# Single swaps in an antibody Fv against a Lactobacillaceae NfeD-like protein

The target was an NfeD-like C-terminal domain-containing protein from Lactobacillaceae.

Target sequence: MQGDYLDQRLIGRQFTISATDLSVGATFYGILYHLNATQDLRVGDVVEVIHADQHGLTVRVVTAD

Starting Fv, numbered sequentially along each chain: VH: EVQLVESGGGLVQPGGSLRLSCAASGFTFDSVRMHWVRQAPGKGLEWVASIYPGSGITYYADSVKGRFTISADTSKNTAYLQMNSLRAEDTAVYYCARTVYNPETGGETTYWGQGTLVTVSS VL: DIQMTQSPSSLSASVGDRVTITCRASQSVRDYLAWYQQKPGKAPKLLIYSASKLQSGVPSRFSGSRSGTDFTLTISSLQPEDFATYYCQQQGKTPYTFGEGTKVEIK

Folding the sequences together gives this model.
Amino acid sequence: MQGDYLDQRLIGRQFTISATDLSVGATFYGILYHLNATQDLRVGDVVEVIHADQHGLTVRVVTAD
Amino acid sequence: EVQLVESGGGLVQPGGSLRLSCAASGFTFDSVRMHWVRQAPGKGLEWVASIYPGSGITYYADSVKGRFTISADTSKNTAYLQMNSLRAEDTAVYYCARTVYNPETGGETTYWGQGTLVTVSS
Amino acid sequence: DIQMTQSPSSLSASVGDRVTITCRASQSVRDYLAWYQQKPGKAPKLLIYSASKLQSGVPSRFSGSRSGTDFTLTISSLQPEDFATYYCQQQGKTPYTFGEGTKVEIK
């Protein structure tokens, strides 16, 4: 997995899900990461990275107001 | 076996400072979220601060913002809570805790240390 | 901030009783809710995470459920070792607030 060093530094980071994120993956520092989640993701969700490994980033949906 | 051991508690005067440590073993620090949670004598649990050691992102309760600083040293697998401008209402047992994602269950689990007592009194 | 309203504040029960403790969040926390058990002089112990998932090593008489912003911890048949104080905690949004606690006492 490319970006092993950056994987761990992304844990805790929040971002807004785009259509590209859902179809292709999220890009950080020029590296494309596959997104995994335990719940359905929708465009516009704010998510938080909670885990990273060779299969990509695991995110959770941040609780809105 | 995962262990969290707090240290650095004690008696301190109002306005004083104290630094708590949470030594961790049995896991890598980069992949978890670390917390400080306190419990005043005879009272309930109150979240104080959290850090993601990998990214360095921190969060604080309003009651401690500007006075307390959470930090982590990943080379020592240790989290810290620097407490400045201490007040009587900061008197509590301070627990460190870690939250980790479990890919097998798809959830986040939290483990606690034993706690260290901080008493702020003249 | 998300307030967690826990009830009751205390209850008395006999061994073998079914015990129900509730927490209500002031707004959605999704499933990001944990239940803890705490005995005097000890650190809290995780019972339930993600609202309904049983932590490894916790007896199956403990269960958790969610209905919207209402969360329930159930002990199906109370045992002598279950007399303790119980707390919920929402983990969805900082500050990660706790309920006020429920003290379960022997009748």
């Amino acid at each position: 997995m490319q970006g092993d060093y950056l994987d761990q530094r992304l844990i805790g980071r929040q971002f807004t899900i785009s259509a590209t994120d859902l179809s292709v993956g999220a890009t950080f520092y020029g590296i494309l990461y596959h997104l995994n989640a335990t719940q359905d993701l929708r465009v516009g969700d704010v998510v938080e990275v909670i885990h990273a490994d060779q299969h990509g980033l695991t995110v959770r949906v941040v609780t809105a107001d | 076996e995962v262990q969290l051991v707090e240290s650095g508690g004690g008696l301190v005067q109002p306005g004083g400072s104290l630094r708590l440590s949470c030594a961790a073993s049995g896991f890598t620090f980069d992949s978890v979220r670390m917390h400080w949670v306190r419990q005043a004598p005879g009272k309930g649990l109150e979240w104080v601060a959290s850090i993601y050691p990998g990214s360095g992102i921190t969060y604080y309760a309003d009651s401690v913002k500007g006075r307390f600083t959470i930090s982590a040293d990943t080379s020592k697998n240790t989290a810290y809570l620097q407490m400045n401008s201490l007040r009587a209402e900061d008197t509590a047992v301070y627990y460190c805790a870690r939250t980790v994602y479990n890919p097998e269950t798809g959830g986040e689990t939290t483990y606690w240390g034993q706690g260290t007592l901080v008493t702020v009194s003249s | 901030d998300i307030q967690m309203t826990q009830s009751p504040s205390s209850l008395s029960a006999s061994v073998g009783d079914r015990v129900t403790i509730t927490c209500r969040a002031s707004q959605s926390v999704r499933d990001y809710l944990a239940w803890y058990q705490q005995k005097p002089g000890k650190a809290p112990k995780l019972l339930i995470y993600s609202a309904s998932k049983l932590q490894s090593g916790v007896p199956s008489r403990f269960s958790g459920s969610r209905s919207g912003t209402d969360f329930t911890l159930t002990i199906s048949s109370l045992q002598p070792e279950d007399f303790a104080t119980y707390y919920c905690q929402q983990q969805g949004k900082t500050p990660y607030t706790f309920g006020e606690g429920t003290k379960v006492e022997i009748k």

All structures and changes in binding were computed predictions, with none measured in the laboratory.

## Trial 1. Heavy-chain E108W

Heavy-chain E108W, in CDR-H3, was expected to weaken binding. Glu108 had packed against target Ile50 and formed a salt bridge with target Arg60. Tryptophan kept the hydrophobic contact but had no charge to pair with the arginine. A new contact between heavy-chain Ser55 and target Arg9 apparently did not make up for the lost salt bridge, and the starting design remained the parent.

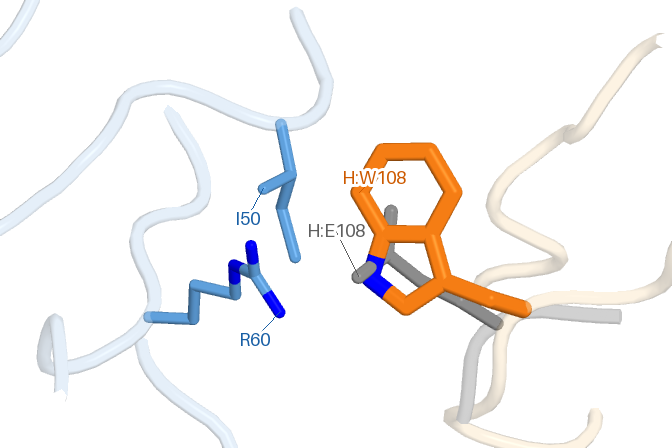
Heavy-chain E108W beside target Ile50 and Arg60, with the old side chain in gray, the new one in orange and target residues in blue. Throughout, dashed lines are the polar contacts of just the one model drawn; the text follows the consensus of the predictions, so the two can differ.

## Trial 2. Light-chain Y96I

For light-chain Y96I, in CDR-L3, the prediction was that binding went down. Tyr96 had only grazed target Arg60, and isoleucine made no consistent target contact. Heavy-chain Pro103 gained contact with target His51, and light-chain Gly92 a backbone hydrogen bond to target Thr63, while heavy-chain Tyr52 stopped packing against target Glu48. These mixed changes did not clearly explain the decline, and the swap was dropped.

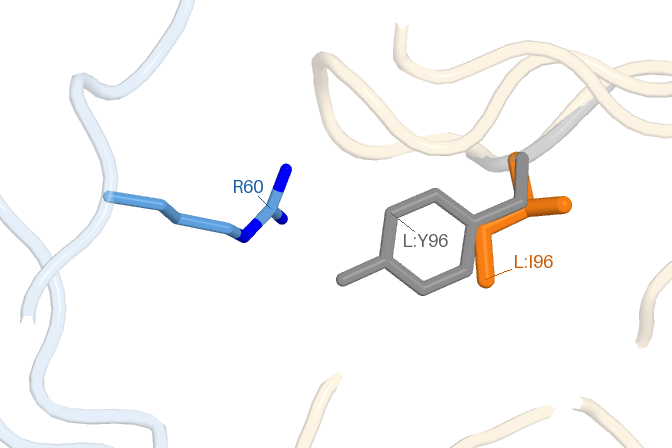
Light-chain Y96I with target Arg60.

## Trial 3. Heavy-chain Y52F

The binder with heavy-chain Y52F, in CDR-H2, was predicted to bind more tightly than the parent. Tyr52 had rested against target Ile11, Gly12 and Glu48 and hydrogen-bonded to the glutamate. Phenylalanine kept the packing and gave up the hydrogen bond. The contacts alone did not explain the gain, although a hydroxyl can cost more to remove from water than its hydrogen bond repays. This variant became the parent.

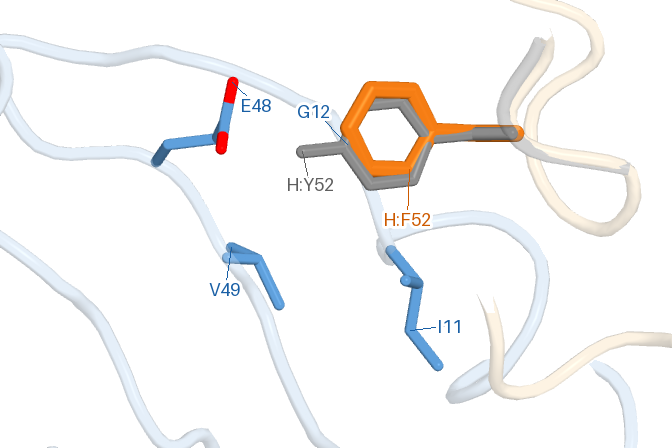
Heavy-chain Y52F with target Ile11, Gly12, Glu48 and Val49.

## Trial 4. Heavy-chain S55M

Given heavy-chain S55M, in CDR-H2, predicted binding dropped sharply. Ser55 had hydrogen-bonded to the backbone of target Ile11, whereas the methionine variant could not be placed reliably on the target. Methionine lacks the hydroxyl and is much longer, so it probably suited this close approach to the target backbone poorly. Serine was retained.

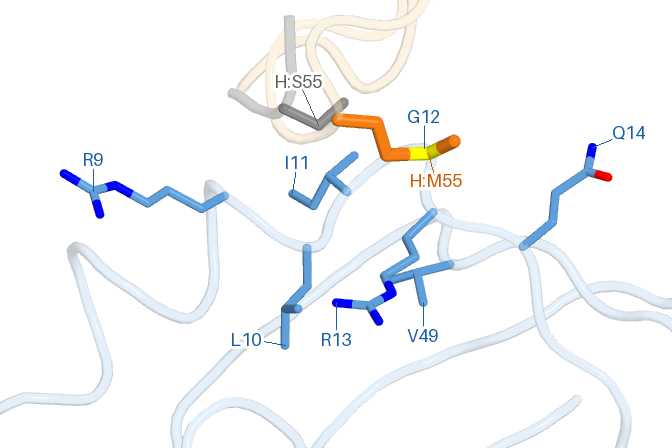
Heavy-chain S55M laid onto the parent's pose, with target Arg9 through Gln14 and Val49.

## Trial 5. Light-chain Y32I

If light-chain Y32I was made, in CDR-L1, the binder was expected to bind far worse. Tyr32 had packed against target Arg60 and Val61 and hydrogen-bonded to target Gln39 and the Val61 backbone. Isoleucine kept only the Arg60 contact. Nearby, light-chain Arg30 traded its hydrogen bond to target Gln39 for packing, and heavy-chain Pro103 met target His51. A short, branched hydrocarbon apparently could not replace tyrosine's combination of ring and hydroxyl, and the swap was discarded.

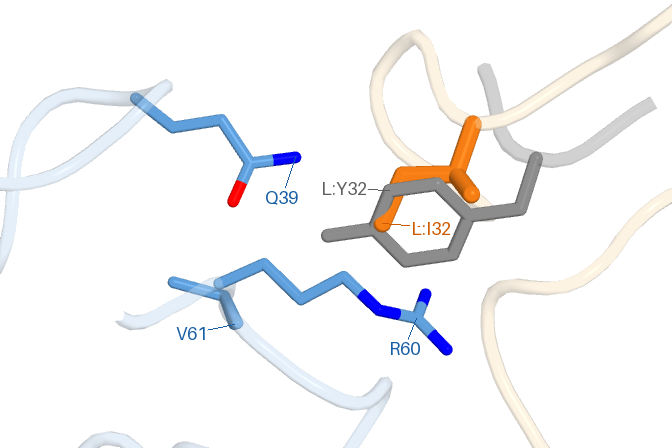
Light-chain Y32I with target Gln39, Arg60 and Val61.

## Trial 6. Heavy-chain E108Y

In models of the complex, the heavy-chain E108Y variant bound much less favorably than the parent. Tyrosine preserved the contact with target Ile50, and it both lay against target Arg60 and hydrogen-bonded to it. These neutral interactions replaced the salt bridge, which suggested, as in trial 1, that the negative charge mattered more than added surface. Glutamate stayed.

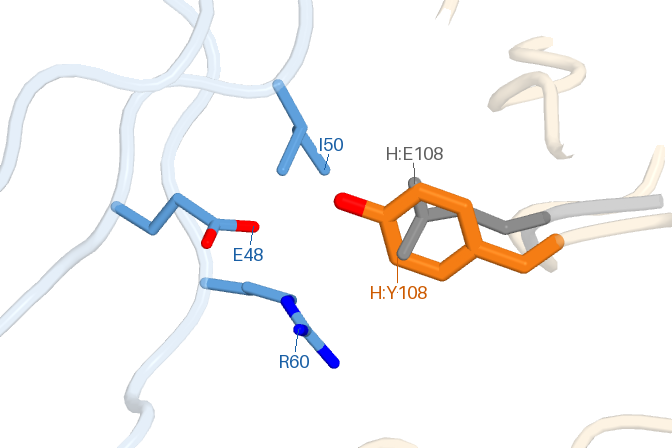
Heavy-chain E108Y with target Glu48, Ile50 and Arg60.

## Trial 7. Heavy-chain R33Y

Heavy-chain R33Y, in CDR-H1, was expected to weaken binding greatly. In the parent, Arg33 formed a salt bridge with target Glu48 while lying close to the positive charge of target Arg60. Tyrosine removed both the attraction and the possible repulsion, and no dependable binding orientation emerged. The salt bridge was probably worth more than relief from the neighboring charge. The parent was unchanged.

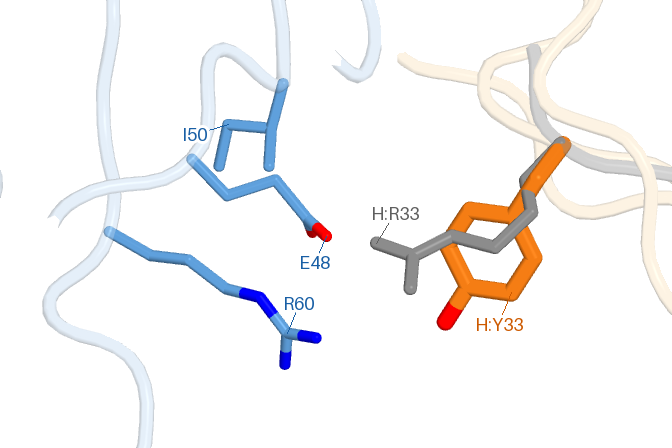
Heavy-chain R33Y laid onto the parent's pose, with target Glu48, Ile50 and Arg60.

## Trial 8. Heavy-chain F52L

For heavy-chain F52L, the prediction was that binding fell steeply. Leucine still met target Glu48 but lost phenylalanine's contacts with target Ile11 and Gly12, and the binder shifted. Heavy-chain Asp30 left target Gln8, heavy-chain Arg33 lost its salt bridge, and heavy-chain Ser55 lost its hydrogen bond. New packing of heavy-chain Val32, Arg33 and Pro103 against target Ile50, Arg60 and His51, respectively, did not compensate. The flat ring shared by tyrosine and phenylalanine seemed to hold the surrounding contacts in register, and phenylalanine was kept.

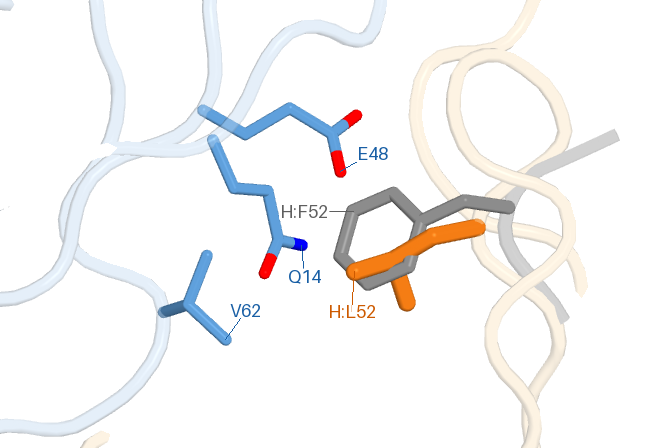
Heavy-chain F52L, with the parent laid onto the variant's pose, beside target Gln14, Glu48 and Val62.

## Trial 9. Light-chain S28H

The binder with light-chain S28H, in CDR-L1, was predicted to bind about as tightly as the parent. Serine and histidine each only brushed target Thr63. The larger side chain found no new partner, consistent with a position at the rim of this parent's interface. The swap was not carried forward.

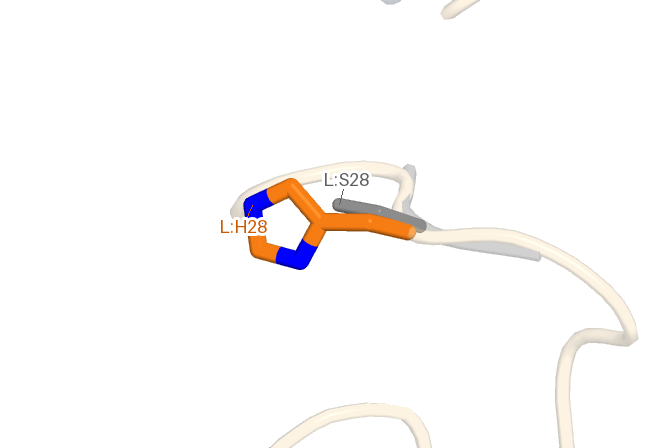
Light-chain S28H, with no target residue near enough to be drawn.

## Trial 10. Light-chain Q91E

Given light-chain Q91E, in CDR-L3, predicted binding stayed roughly level. Both residues hydrogen-bonded to target Arg60 through their own backbone, an interaction that need not depend on the side chain. The added negative charge formed no salt bridge, and a new contact between heavy-chain Pro103 and target His51 brought no evident benefit. Glutamine was retained.

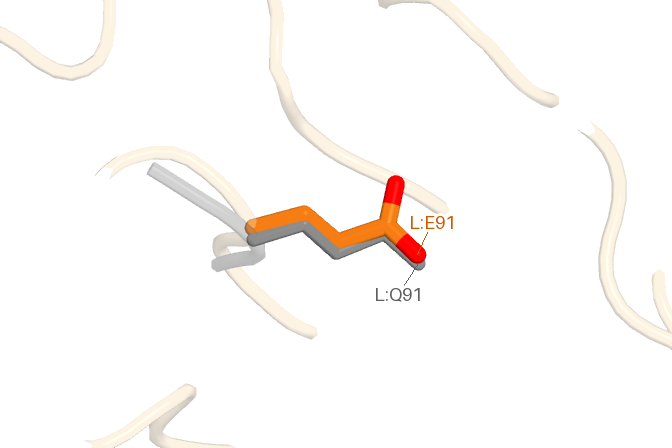
Light-chain Q91E, with no target residue within drawing distance.

## Trial 11. Heavy-chain S55L

If heavy-chain S55L was made, the binder was expected to bind far worse. Leucine's side chain could not supply serine's hydrogen bond to the backbone of target Ile11, and the variant's placement on the target was uncertain. Together with S55M, this pointed to a need for a small polar residue, although neither swap separated added bulk from loss of the hydroxyl. Serine again stayed.

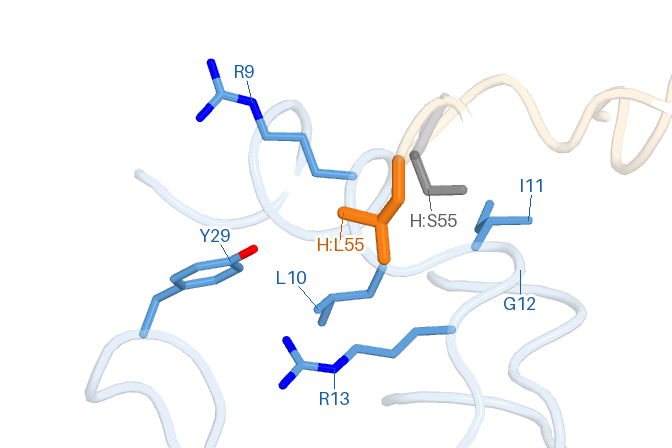
Heavy-chain S55L laid onto the parent's pose, with target Arg9 through Arg13 and Tyr29.

## Trial 12. Light-chain R30W

In models of the complex, the light-chain R30W variant bound about as favorably as the parent. At this CDR-L1 position, tryptophan kept arginine's packing against target Val61 but lost its hydrogen bond to target Gln39. Either that bond contributed little or the broad indole ring offset its loss. The swap was not adopted.

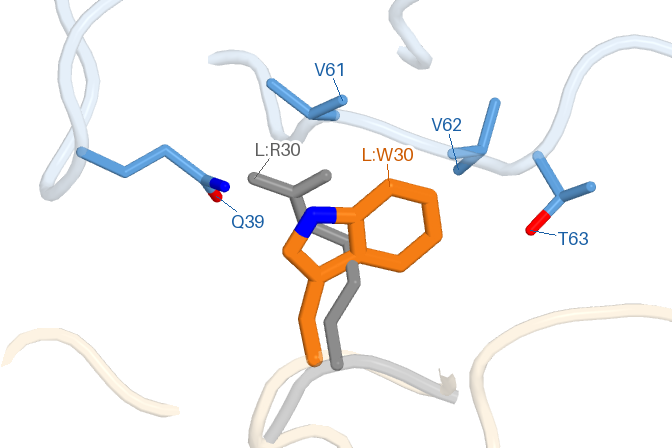
Light-chain R30W with target Gln39, Val61, Val62 and Thr63.

## Trial 13. Heavy-chain I57Q

Heavy-chain I57Q, in CDR-H2, was expected to weaken binding severely. Ile57 had lain against target Gly12, and with glutamine there was no trustworthy model of the complex. Glycine leaves the backbone open to close packing, and a compact hydrophobic side chain may have covered it better than a flexible, polar amide could. Isoleucine was kept.

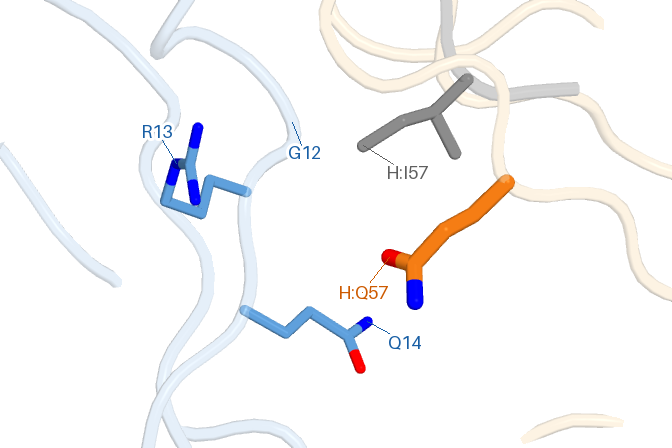
Heavy-chain I57Q with target Gly12, Arg13 and Gln14.

## Trial 14. Heavy-chain D30R

For heavy-chain D30R, in CDR-H1, the prediction was that binding went up. Aspartate and arginine both packed against Gln8 in a target helix, so the contacts offered no direct explanation. The longer side chain may have covered the helix better, or the reversed charge may have suited its surroundings. This variant, which also carried heavy-chain Y52F, became the parent.

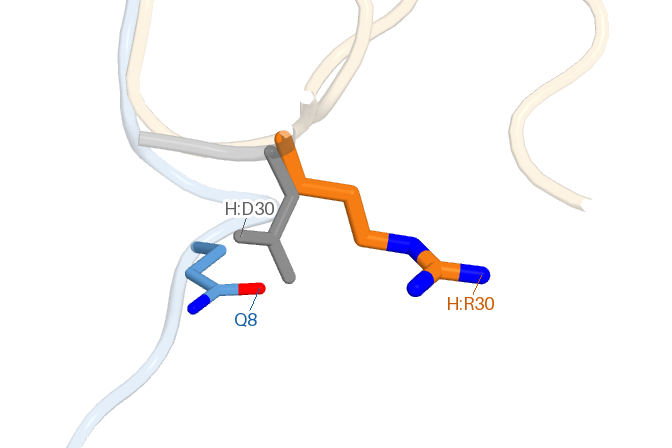
Heavy-chain D30R with target Gln8.

## Trial 15. Heavy-chain E108W

With heavy-chain E108W repeated on the new parent, the binder was predicted to bind much less tightly. Tryptophan again touched target Ile50 and forfeited the salt bridge to target Arg60. This time heavy-chain Tyr101 also lost contact with target Thr38, which may have contributed to a larger penalty than in trial 1. The result reinforced the case for a negative charge here, and glutamate remained.

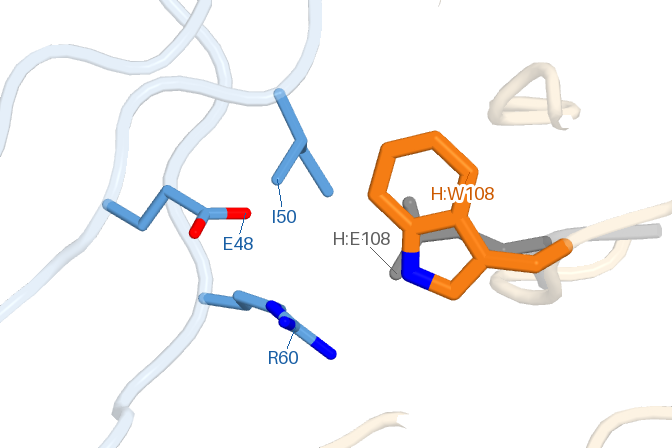
Heavy-chain E108W with target Glu48, Ile50 and Arg60.

## Trial 16. Heavy-chain Y101F

Given heavy-chain Y101F, in CDR-H3, predicted binding was essentially unchanged. Both rings sat against target Thr38, Ile50, His51 and Thr58. The position therefore appeared to work through packing, with the hydroxyl neither helping nor hindering appreciably. Tyrosine was left in place.

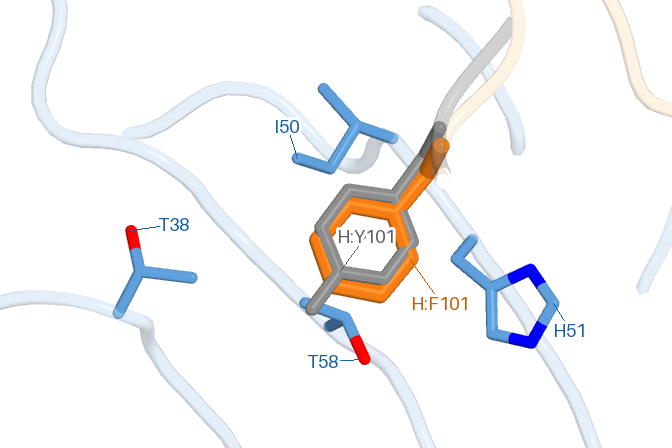
Heavy-chain Y101F with target Thr38, Ile50, His51 and Thr58.

## Trial 17. Light-chain G92M

If light-chain G92M was made, in CDR-L3, the binder was expected to bind better. Glycine had only skimmed target Arg60, Val62 and Thr63. Methionine packed against the latter two and made a backbone hydrogen bond to the arginine. In the neighboring loop, light-chain Ser28 gained packing against target Ala64 and a hydrogen bond to target Asp65, and light-chain Arg30 bonded to the backbone of target Thr63. Heavy-chain Phe52 lost contact with target Glu48. The added side chain probably filled unused space and settled the light chain against the target's terminal loop, and the swap was kept.

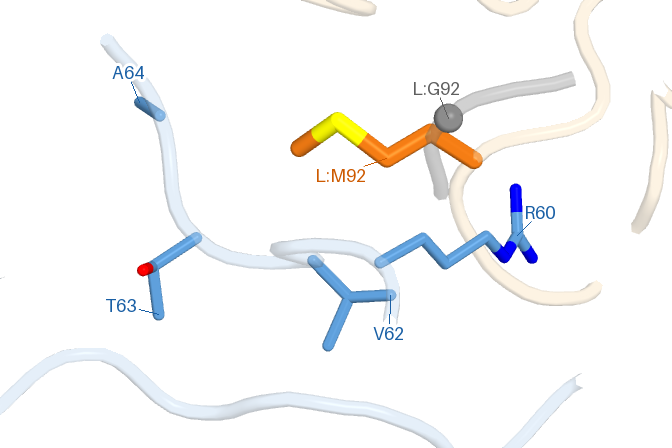
Light-chain G92M with target Arg60, Val62, Thr63 and Ala64.

## Final design

The best design carried heavy-chain Y52F, heavy-chain D30R and light-chain G92M. Its interface was modelled with confidence, and it was predicted to bind far better than the starting Fv.

Final sequence: VH: EVQLVESGGGLVQPGGSLRLSCAASGFTFRSVRMHWVRQAPGKGLEWVASIFPGSGITYYADSVKGRFTISADTSKNTAYLQMNSLRAEDTAVYYCARTVYNPETGGETTYWGQGTLVTVSS VL: DIQMTQSPSSLSASVGDRVTITCRASQSVRDYLAWYQQKPGKAPKLLIYSASKLQSGVPSRFSGSRSGTDFTLTISSLQPEDFATYYCQQQMKTPYTFGEGTKVEIK

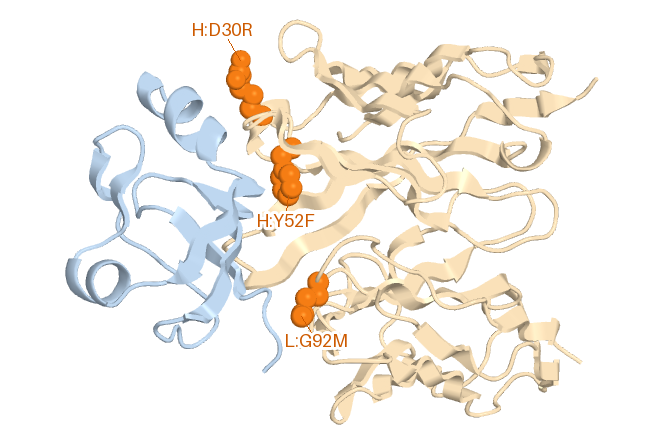
The final complex, with the target in pale blue, the binder in pale orange and side chains that differ from the start as orange spheres.

## What the predictions favored

The predictions favored complementary charges facing the target's strands: glutamate at heavy-chain 108 for target Arg60, and arginine at heavy-chain 33 for target Glu48. An aromatic ring at heavy-chain 101, with or without a hydroxyl, covered the patch around target Ile50. At target Ile11 and Gly12, the preferred heavy-chain set was an aromatic ring at 52, best as phenylalanine, a small hydrogen-bonding serine at 55 and a hydrophobic isoleucine at 57. Arginine was preferred to aspartate at heavy-chain 30, where it met target Tyr5 and Gln8 in the final model.

Along target Arg60 to Asp65, the models favored tyrosine at light-chain 32, for both packing and hydrogen bonds, and methionine over glycine at light-chain 92. Light-chain 28, 30 and 91 each tolerated the one swap tried, although all were tested before G92M extended this part of the interface.

The changes to avoid were trading either charged anchor, heavy-chain Arg33 or Glu108, for an aromatic residue, replacing the rings at heavy-chain 52 or light-chain 32 with aliphatic side chains, adding hydrophobic bulk at heavy-chain 55, and placing a polar amide at heavy-chain 57.